Engineer: The target is a GIY-YIG catalytic domain-containing protein from Alphaproteobacteria, possibly just one domain of it: MLARQPKREDLQKAIKVARRDRAERLLTREISWSPDGTVELVLTREFMVPDDAGVYLIHDLRGILYVGQSRKLRQRFAQHDRLRRNRLLHLAMSRPVGIMRFSWRLVADEEERSAFERELVATLQPVCNRQLLDTPLT

The starting design is a 71-residue minibinder: MSKEEKEEAKELKEEIEEKEEALEIFKKRREKAEKNGASKEEYEFDEKYEKKIYRWLEENQKLLKLLIENQ

Predicted starting complex, target first:
């Protein structure tokens, strides 16, 4: 199927979306909010991650690969090899495209955290969240 | 272009460049796979993301042209 020429209406929509999301970087164009922090997914960055409750995103140049949540984000970050239990995430982590990063949003309340995680999975449809064995590590 | 449109064009250019970098990585990966082989699972996973990136680029390169041309 050949791509159609963008119309003026498409341009106006795109400009409006960009203006609303301008404060956010390239990563956040898909999520419409700024994460509370982002670090490279390597153990030397562990102490830059707060050990608080939150929702996290794993991403590289492909975009957002996986959404998860934890009561202890730093612990989850430090034990990120355990995420390879998810077969698709294992494939993504074994063959990164560019630098792989870990971004988070602090969400202390358990019910809000679970709801936010579900909303992000439903909205973003990350490929690595589609596997049946894809359960968050606690 | 307005200041807002110039900033949006700059951000879109950066994102396009990142996606083009991703495609170059996939190209090099395919060249290695032709020499060394790759599992069916790895090939299918890479193809899903490569296809998404091509579709994204097609739409957003046109959008960038429109932003530039509406100066």
């Amino acid at each position: 199927m050949l791509a159609r020429q963008p119309k003026r209406e498409d341009l106006q929509k795109a400009i409006k979306v960009a203006r609303r999301d301008r404060a956010e970087r390239l990563l956040t164009r898909e999520i419409s909010w700024s994460p509370d922090g982002t670090v490279e997914l390597v153990l030397t960055r562990e102490f830059m991650v707060p050990d608080d409750a939150g929702v996290y995103l794993i991403h590289d140049l492909r975009g957002i690969l996986y959404v998860g949540q934890s009561r202890k984000l730093r612990q989850r970050f430090a034990q990120h090899d355990r995420l390879r239990r998810n077969r698709l995430l294992h494939l993504a982590m074994s063959r990164p495209v560019g630098i792989m990063r870990f971004s988070w949003r602090l969400v202390a309340d358990e019910e809000e955290r679970s709801a936010f995680e579900r909303e992000l999975v439903a909205t973003l449809q990350p490929v690595c969240n589609r596997q049946l064995l894809d359960t968050p590590l606690t | 272009m307005s200041k807002e449109e110039k900033e949006e064009a700059k951000e879109l250019k950066e994102e396009i460049e990142e996606k083009e970098e991703a495609l170059e990585i996939f190209k090099k990966r395919r060249e290695k796979a032709e020499k060394n082989g790759a599992s069916k699972e790895e090939y299918e996973f890479d193809e899903k993301y490569e296809k998404k990136i091509y579709r994204w680029l097609e739409e957003n390169q046109k959008l960038l042209k429109l932003l530039i041309e509406n100066q």

Where does it sit?

Analyst: Its two helices lie across a site of mostly helices and loops, where hydrophobic side chains mix with arginines. On binder helix 1, E18 and E21 rest on target L61, I25 and F26 meet target V97, and R29 hydrogen-bonds to the target backbone. On helix 2, F45 nestles against target L88, L91 and A92, and Y49 against R62, L65 and V127. Binder E41 and D46 form salt bridges with target R87 and R95, respectively. All structures and binding changes here are computed predictions, not laboratory measurements.

Engineer: What does R29L do?

Analyst: Binder R29 hydrogen-bonds to the backbone of target R95 and P96, and leans on R95 despite their like charges. With leucine, predicted binding is weaker, so the start remains the working design. The variant has no reliable placement on the target. A leucine side chain cannot donate hydrogen bonds, and their loss probably outweighs any relief from repulsion.

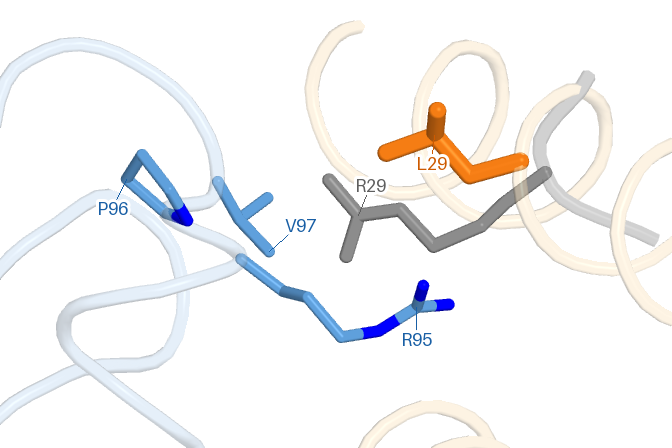
R29L overlaid on the earlier pose, with the old side chain gray, the new one orange, and target R95, P96 and V97 blue. Only one of the repeated predictions is pictured each time, with dashes for its possible hydrogen bonds; only those that persist from model to model count as bonds in the text.

Engineer: And E15L?

Analyst: E15, on helix 1, forms a salt bridge with the target's R29. The edit is expected to enhance affinity, and it enters the working design. L15 now rests against target L26. Burying two leucines together plausibly gains more than a charge pair that competes with water.

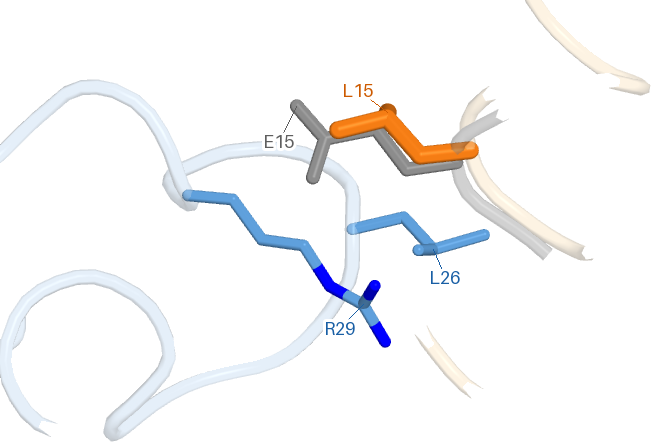
E15L beside target L26 and R29.

Engineer: How about E11R+K19Q?

Analyst: Both are on helix 1. In the working design E11 has no lasting contact, while K19 pairs with target E30 and hydrogen-bonds to the backbone of target L61. Predicted binding is weaker. R11 lands near target R19 and R22, and Q19 holds neither of the lysine's contacts. The binder shifts, bringing W56 onto target R25 and taking F45 off target L91. Repulsion and lost bonds could both contribute.

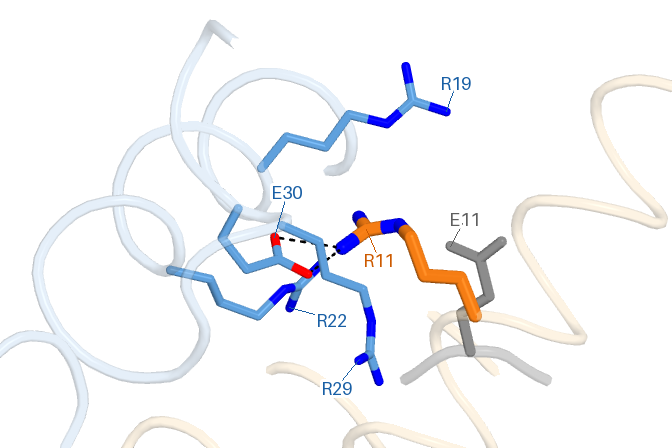
E11R among target R19, R22, R29 and E30.

Engineer: What happens with E21F+F45R?

Analyst: E21, on helix 1, currently has no consistent partner, but F45 sits among target L88, L91, A92, V127 and C128. This design is expected to reduce affinity sharply, and its position on the target becomes uncertain. A charge forced into that hydrophobic patch is the likely cause, though E21F may share the blame.

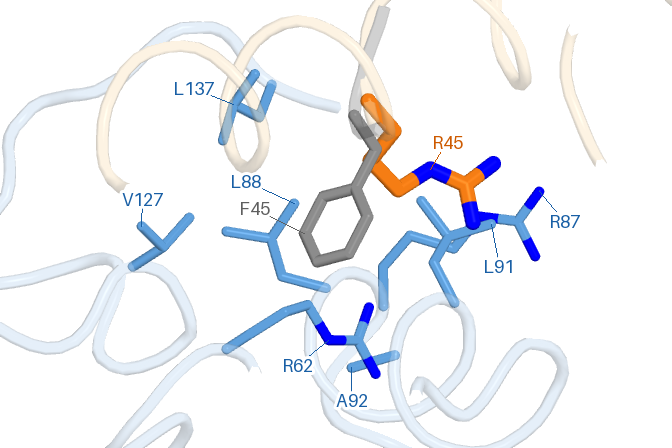
F45R overlaid on the earlier pose, with target residues including L88, L91, A92 and V127.

Engineer: And E44K?

Analyst: E44, on helix 2, makes no sustained contact with the target. Predicted binding is weaker with lysine. K44 makes none either, so contacts don't explain the result. Added positive charge might be unwelcome near an arginine-rich site.

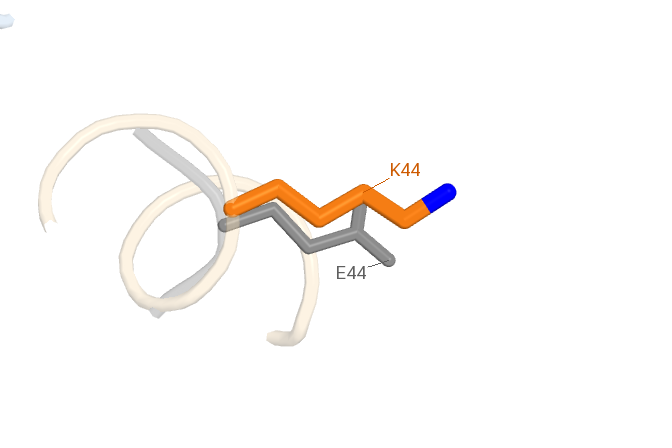
E44K with the old binder overlaid on the new pose and no target residue near enough to draw.

Engineer: What about L15F+K52F?

Analyst: L15 touches target L26, and K52, on helix 2, lies against target V127. The pair is expected to reduce affinity. F15 meets target R22 as well as L26, while F52 contacts target R25 instead of V127. The binder moves, and F45 loses target C128. The bulky rings may favor a poorer seating, but their effects can't be separated.

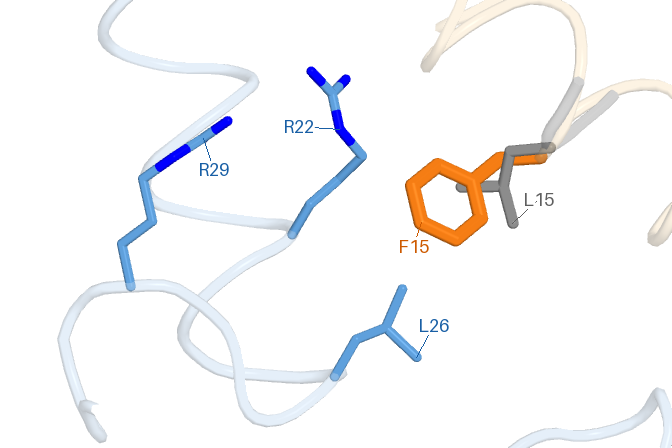
L15F beside target R22, L26 and R29.

Engineer: How does F45Q fare?

Analyst: F45 is the ring in the hydrophobic patch around target L88, L91 and A92. Predicted binding is far weaker, and no dependable pose emerges. This lone edit points to position 45 itself: polar, flexible glutamine presumably cannot replace the ring's broad nonpolar surface.

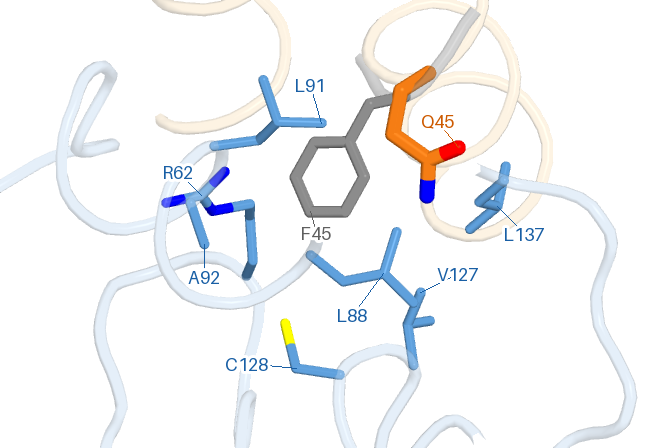
F45Q overlaid on the earlier pose, with target residues including L88, L91, A92, V127 and C128.

Engineer: And E4I+E41Q?

Analyst: E4, early in helix 1, forms a salt bridge with target R19, and E41 does likewise with target R87. Together the edits are expected to reduce affinity. Neither new residue keeps a stable contact, so either missing charge pair could be responsible.

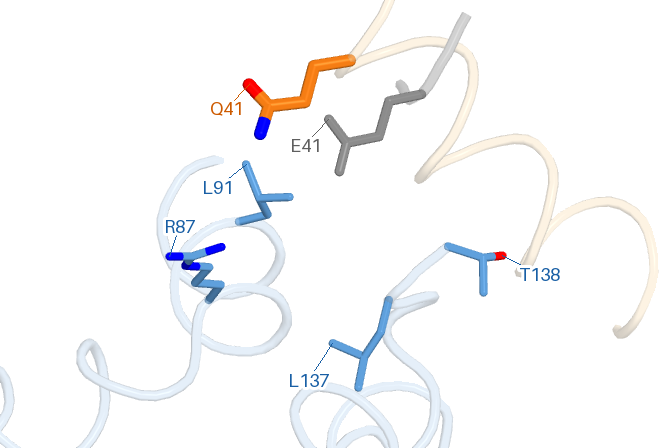
E41Q with target R87, L91, L137 and T138.

Engineer: What does F45Y do?

Analyst: F45 contacts target L88, L91, A92, V127 and C128. With tyrosine, predicted binding is weaker. Y45 retains only A92, and the binder shifts, giving E11 and E14 salt bridges to target R29 and R25, respectively. These apparently don't compensate. The patch seems to suit a plain ring, perhaps lacking room or a partner for the hydroxyl.

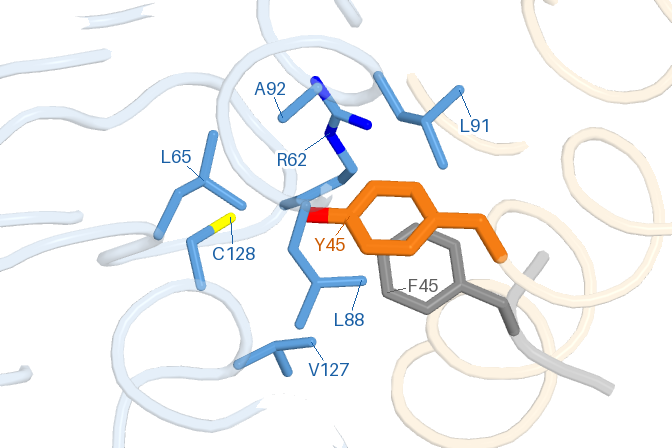
F45Y among target residues including L88, L91, A92 and V127.

Engineer: How about E5L+E11Q+E41V?

Analyst: On helix 1, E5 grazes target I15 and E11 has no regular partner. On helix 2, E41 pairs with target R87. The combination is expected to reduce affinity. L5 and Q11 make no lasting contact, and V41 only brushes R87. The broken salt bridge is a plausible cause, although the design also sheds negative charge elsewhere.

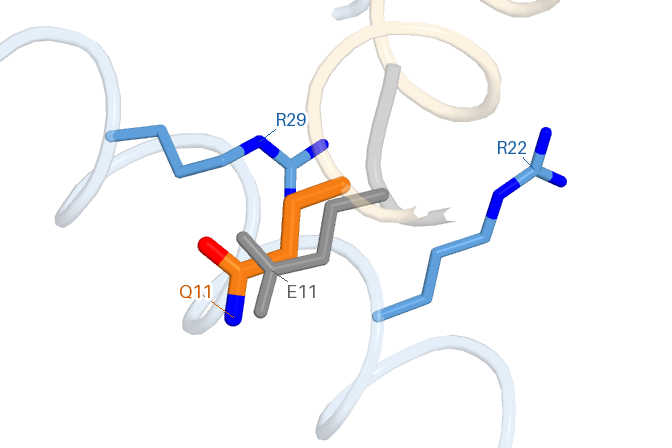
E11Q with target R22 and R29.

Engineer: And E41Q by itself?

Analyst: E41 both lies against target R87 and pairs with its charge. Predicted binding is weaker for this edit alone. Q41 merely skims target R87 and L91. Since glutamine is about the size of glutamate, the charge seems to matter.

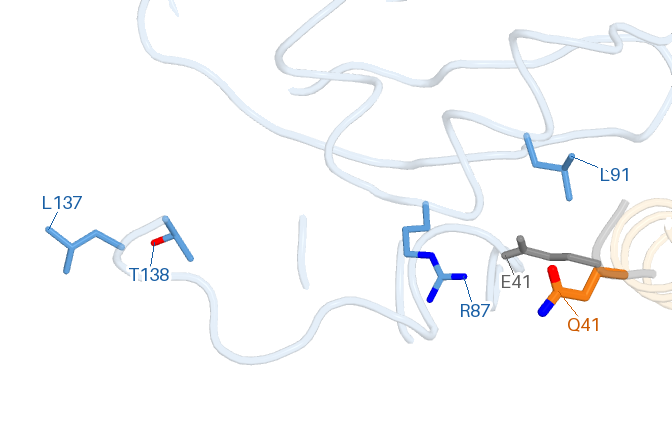
E41Q beside target R87, L91, L137 and T138.

Engineer: What happens with I25Y+R29K+E59H?

Analyst: I25 lightly touches target V97 and G98, binder R29 holds the backbone of the same loop at R95 and P96, and E59, on helix 2, has no fixed partner. A large reduction in affinity is expected, and the binder cannot be placed with confidence. Lysine may fail to reproduce arginine's hydrogen bonds, or tyrosine may crowd the loop, but no edit is isolated.

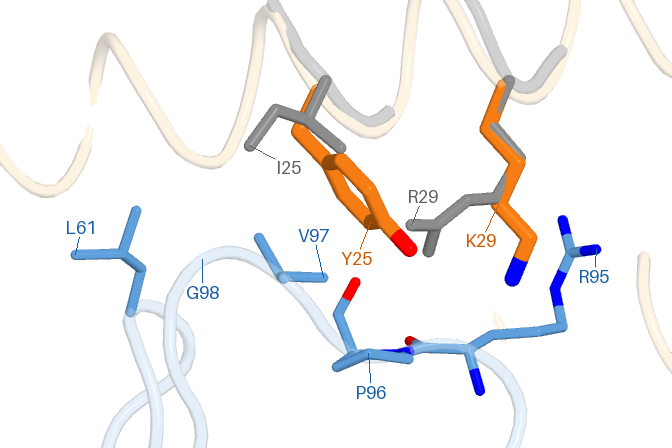
R29K and I25Y overlaid on the earlier pose, with target L61, R95, P96, V97 and G98.

Engineer: And E41D?

Analyst: E41 reaches from helix 2 to its salt bridge with target R87. Aspartate is expected to reduce affinity, so the working design still carries only E15L. D41 keeps the charge but has no persistent contact. Being one methylene shorter, it probably falls short of the arginine.

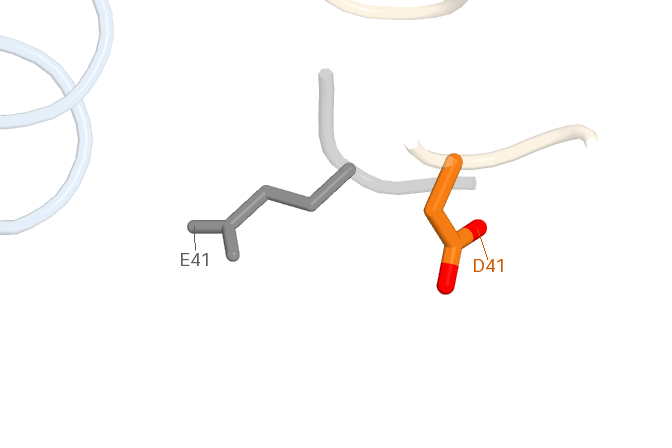
E41D with the old binder overlaid on the new pose and no target residue near enough to draw.

Engineer: What about K48F+K62Y?

Analyst: Neither of these helix 2 lysines consistently touches the target. Predicted binding is stronger, and both edits join the working design. F48 settles against target V127 and L137, while Y62 finds no regular partner. The pose adjusts: L15 gains target L27, binder R29 moves away from target R62, and F45 loses target C128. Wider hydrophobic coverage by F48 is the natural inference, though K62Y may contribute.

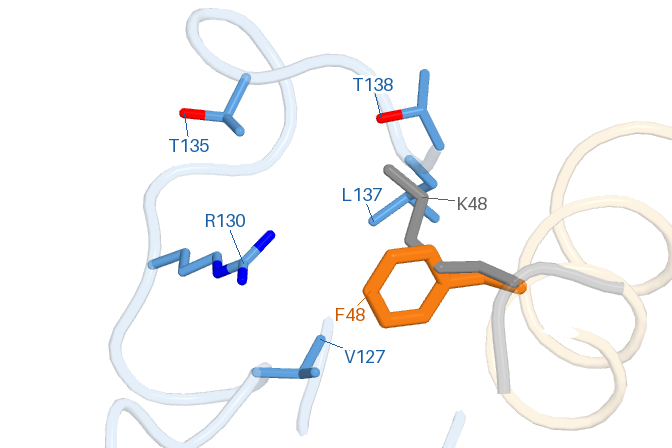
K48F with target V127, R130, T135, L137 and T138.

Engineer: How does E5D+E11M+K52R fare?

Analyst: Here E5 has no stable contact, E11 sits near the like charge of target E30, and K52 just grazes target V127. The edits are expected to enhance affinity, and all three are carried forward. D5 remains unengaged, M11 brushes target L26, and R52 lies more fully on V127, though near positive target R130. The binder shifts, and L15 leaves target L27. Less repulsion at position 11 and better packing at 52 may both help, but neither is shown alone.

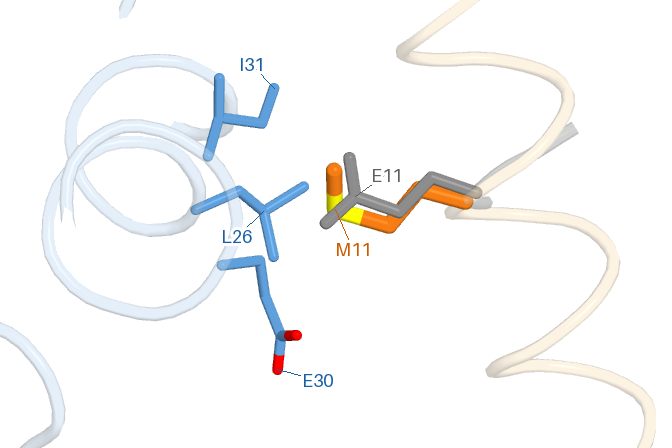
E11M with the old binder overlaid on the new pose, beside target L26, E30 and I31.

Engineer: And R29Q+Y49H+E59Q?

Analyst: Binder R29 bonds to the backbone of target R95 and P96, Y49 rests on target R62, L65 and V127, and E59 has no lasting contact. Predicted binding is much weaker, so the working design stands. Q29 only skims the loop, H49 keeps the tyrosine's neighbors, and Q59 stays unengaged. F48 loses target L137, although E41 gains packing on target R87, and F45 on target V127 and C128. The lost backbone bonds are a likely cost, consistent with R29L, but the smaller, more polar H49 could also matter.

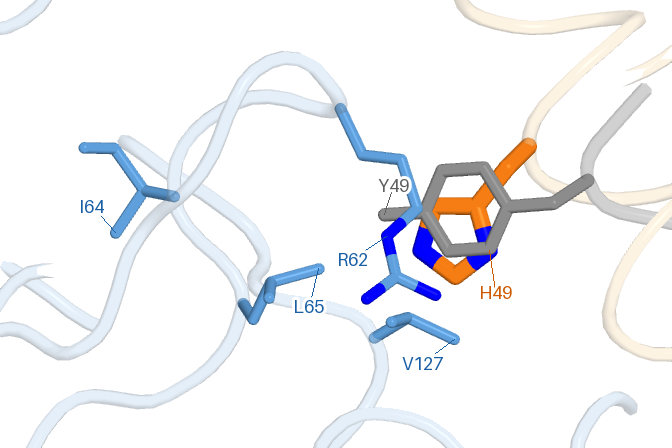
Y49H among target R62, I64, L65 and V127.

Engineer: Which design comes out best overall?

Analyst: It carries E5D+E11M+E15L+K48F+K52R+K62Y. Its interface is modelled with confidence, and its predicted binding is far stronger than the start's. The sequence is: MSKEDKEEAKMLKELIEEKEEALEIFKKRREKAEKNGASKEEYEFDEFYEKRIYRWLEENQYLLKLLIENQ

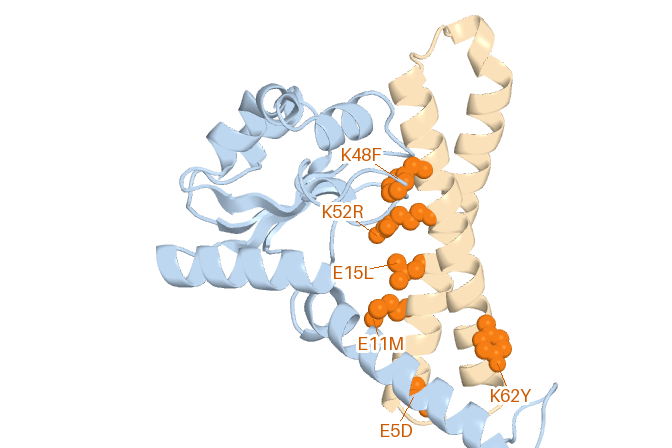
The final complex, with the target pale blue, the binder pale orange, and side chains that differ from the start as orange spheres.

Engineer: So what does this target want from a binder?

Analyst: The predictions favor a hydrophobic center on helix 2, with phenylalanine at 45 against target L88, L91 and A92. Beside it, F48, Y49 and R52 gather around target V127, suggesting aromatic or long side chains there, though those positions change only alongside others. On helix 1, E18, E21 and A22 cover target L61, and nonpolar I25 and F26 cover target V97. Leucine is favored over glutamate at 15, although its contact with target L26 is not a clear part of the final interface.

Around that center, the predictions favor arginine at 29 to bond with the backbone of target R95 and P96, and glutamate at 41, with both the charge and the reach for target R87. Acidic E42 and D46 stay against target R95. They disfavor polar or charged groups at 45, even an added hydroxyl, a neutral or shorter residue at 41, and replacing binder R29. Turning glutamates into positive residues also looks risky against this arginine-rich surface.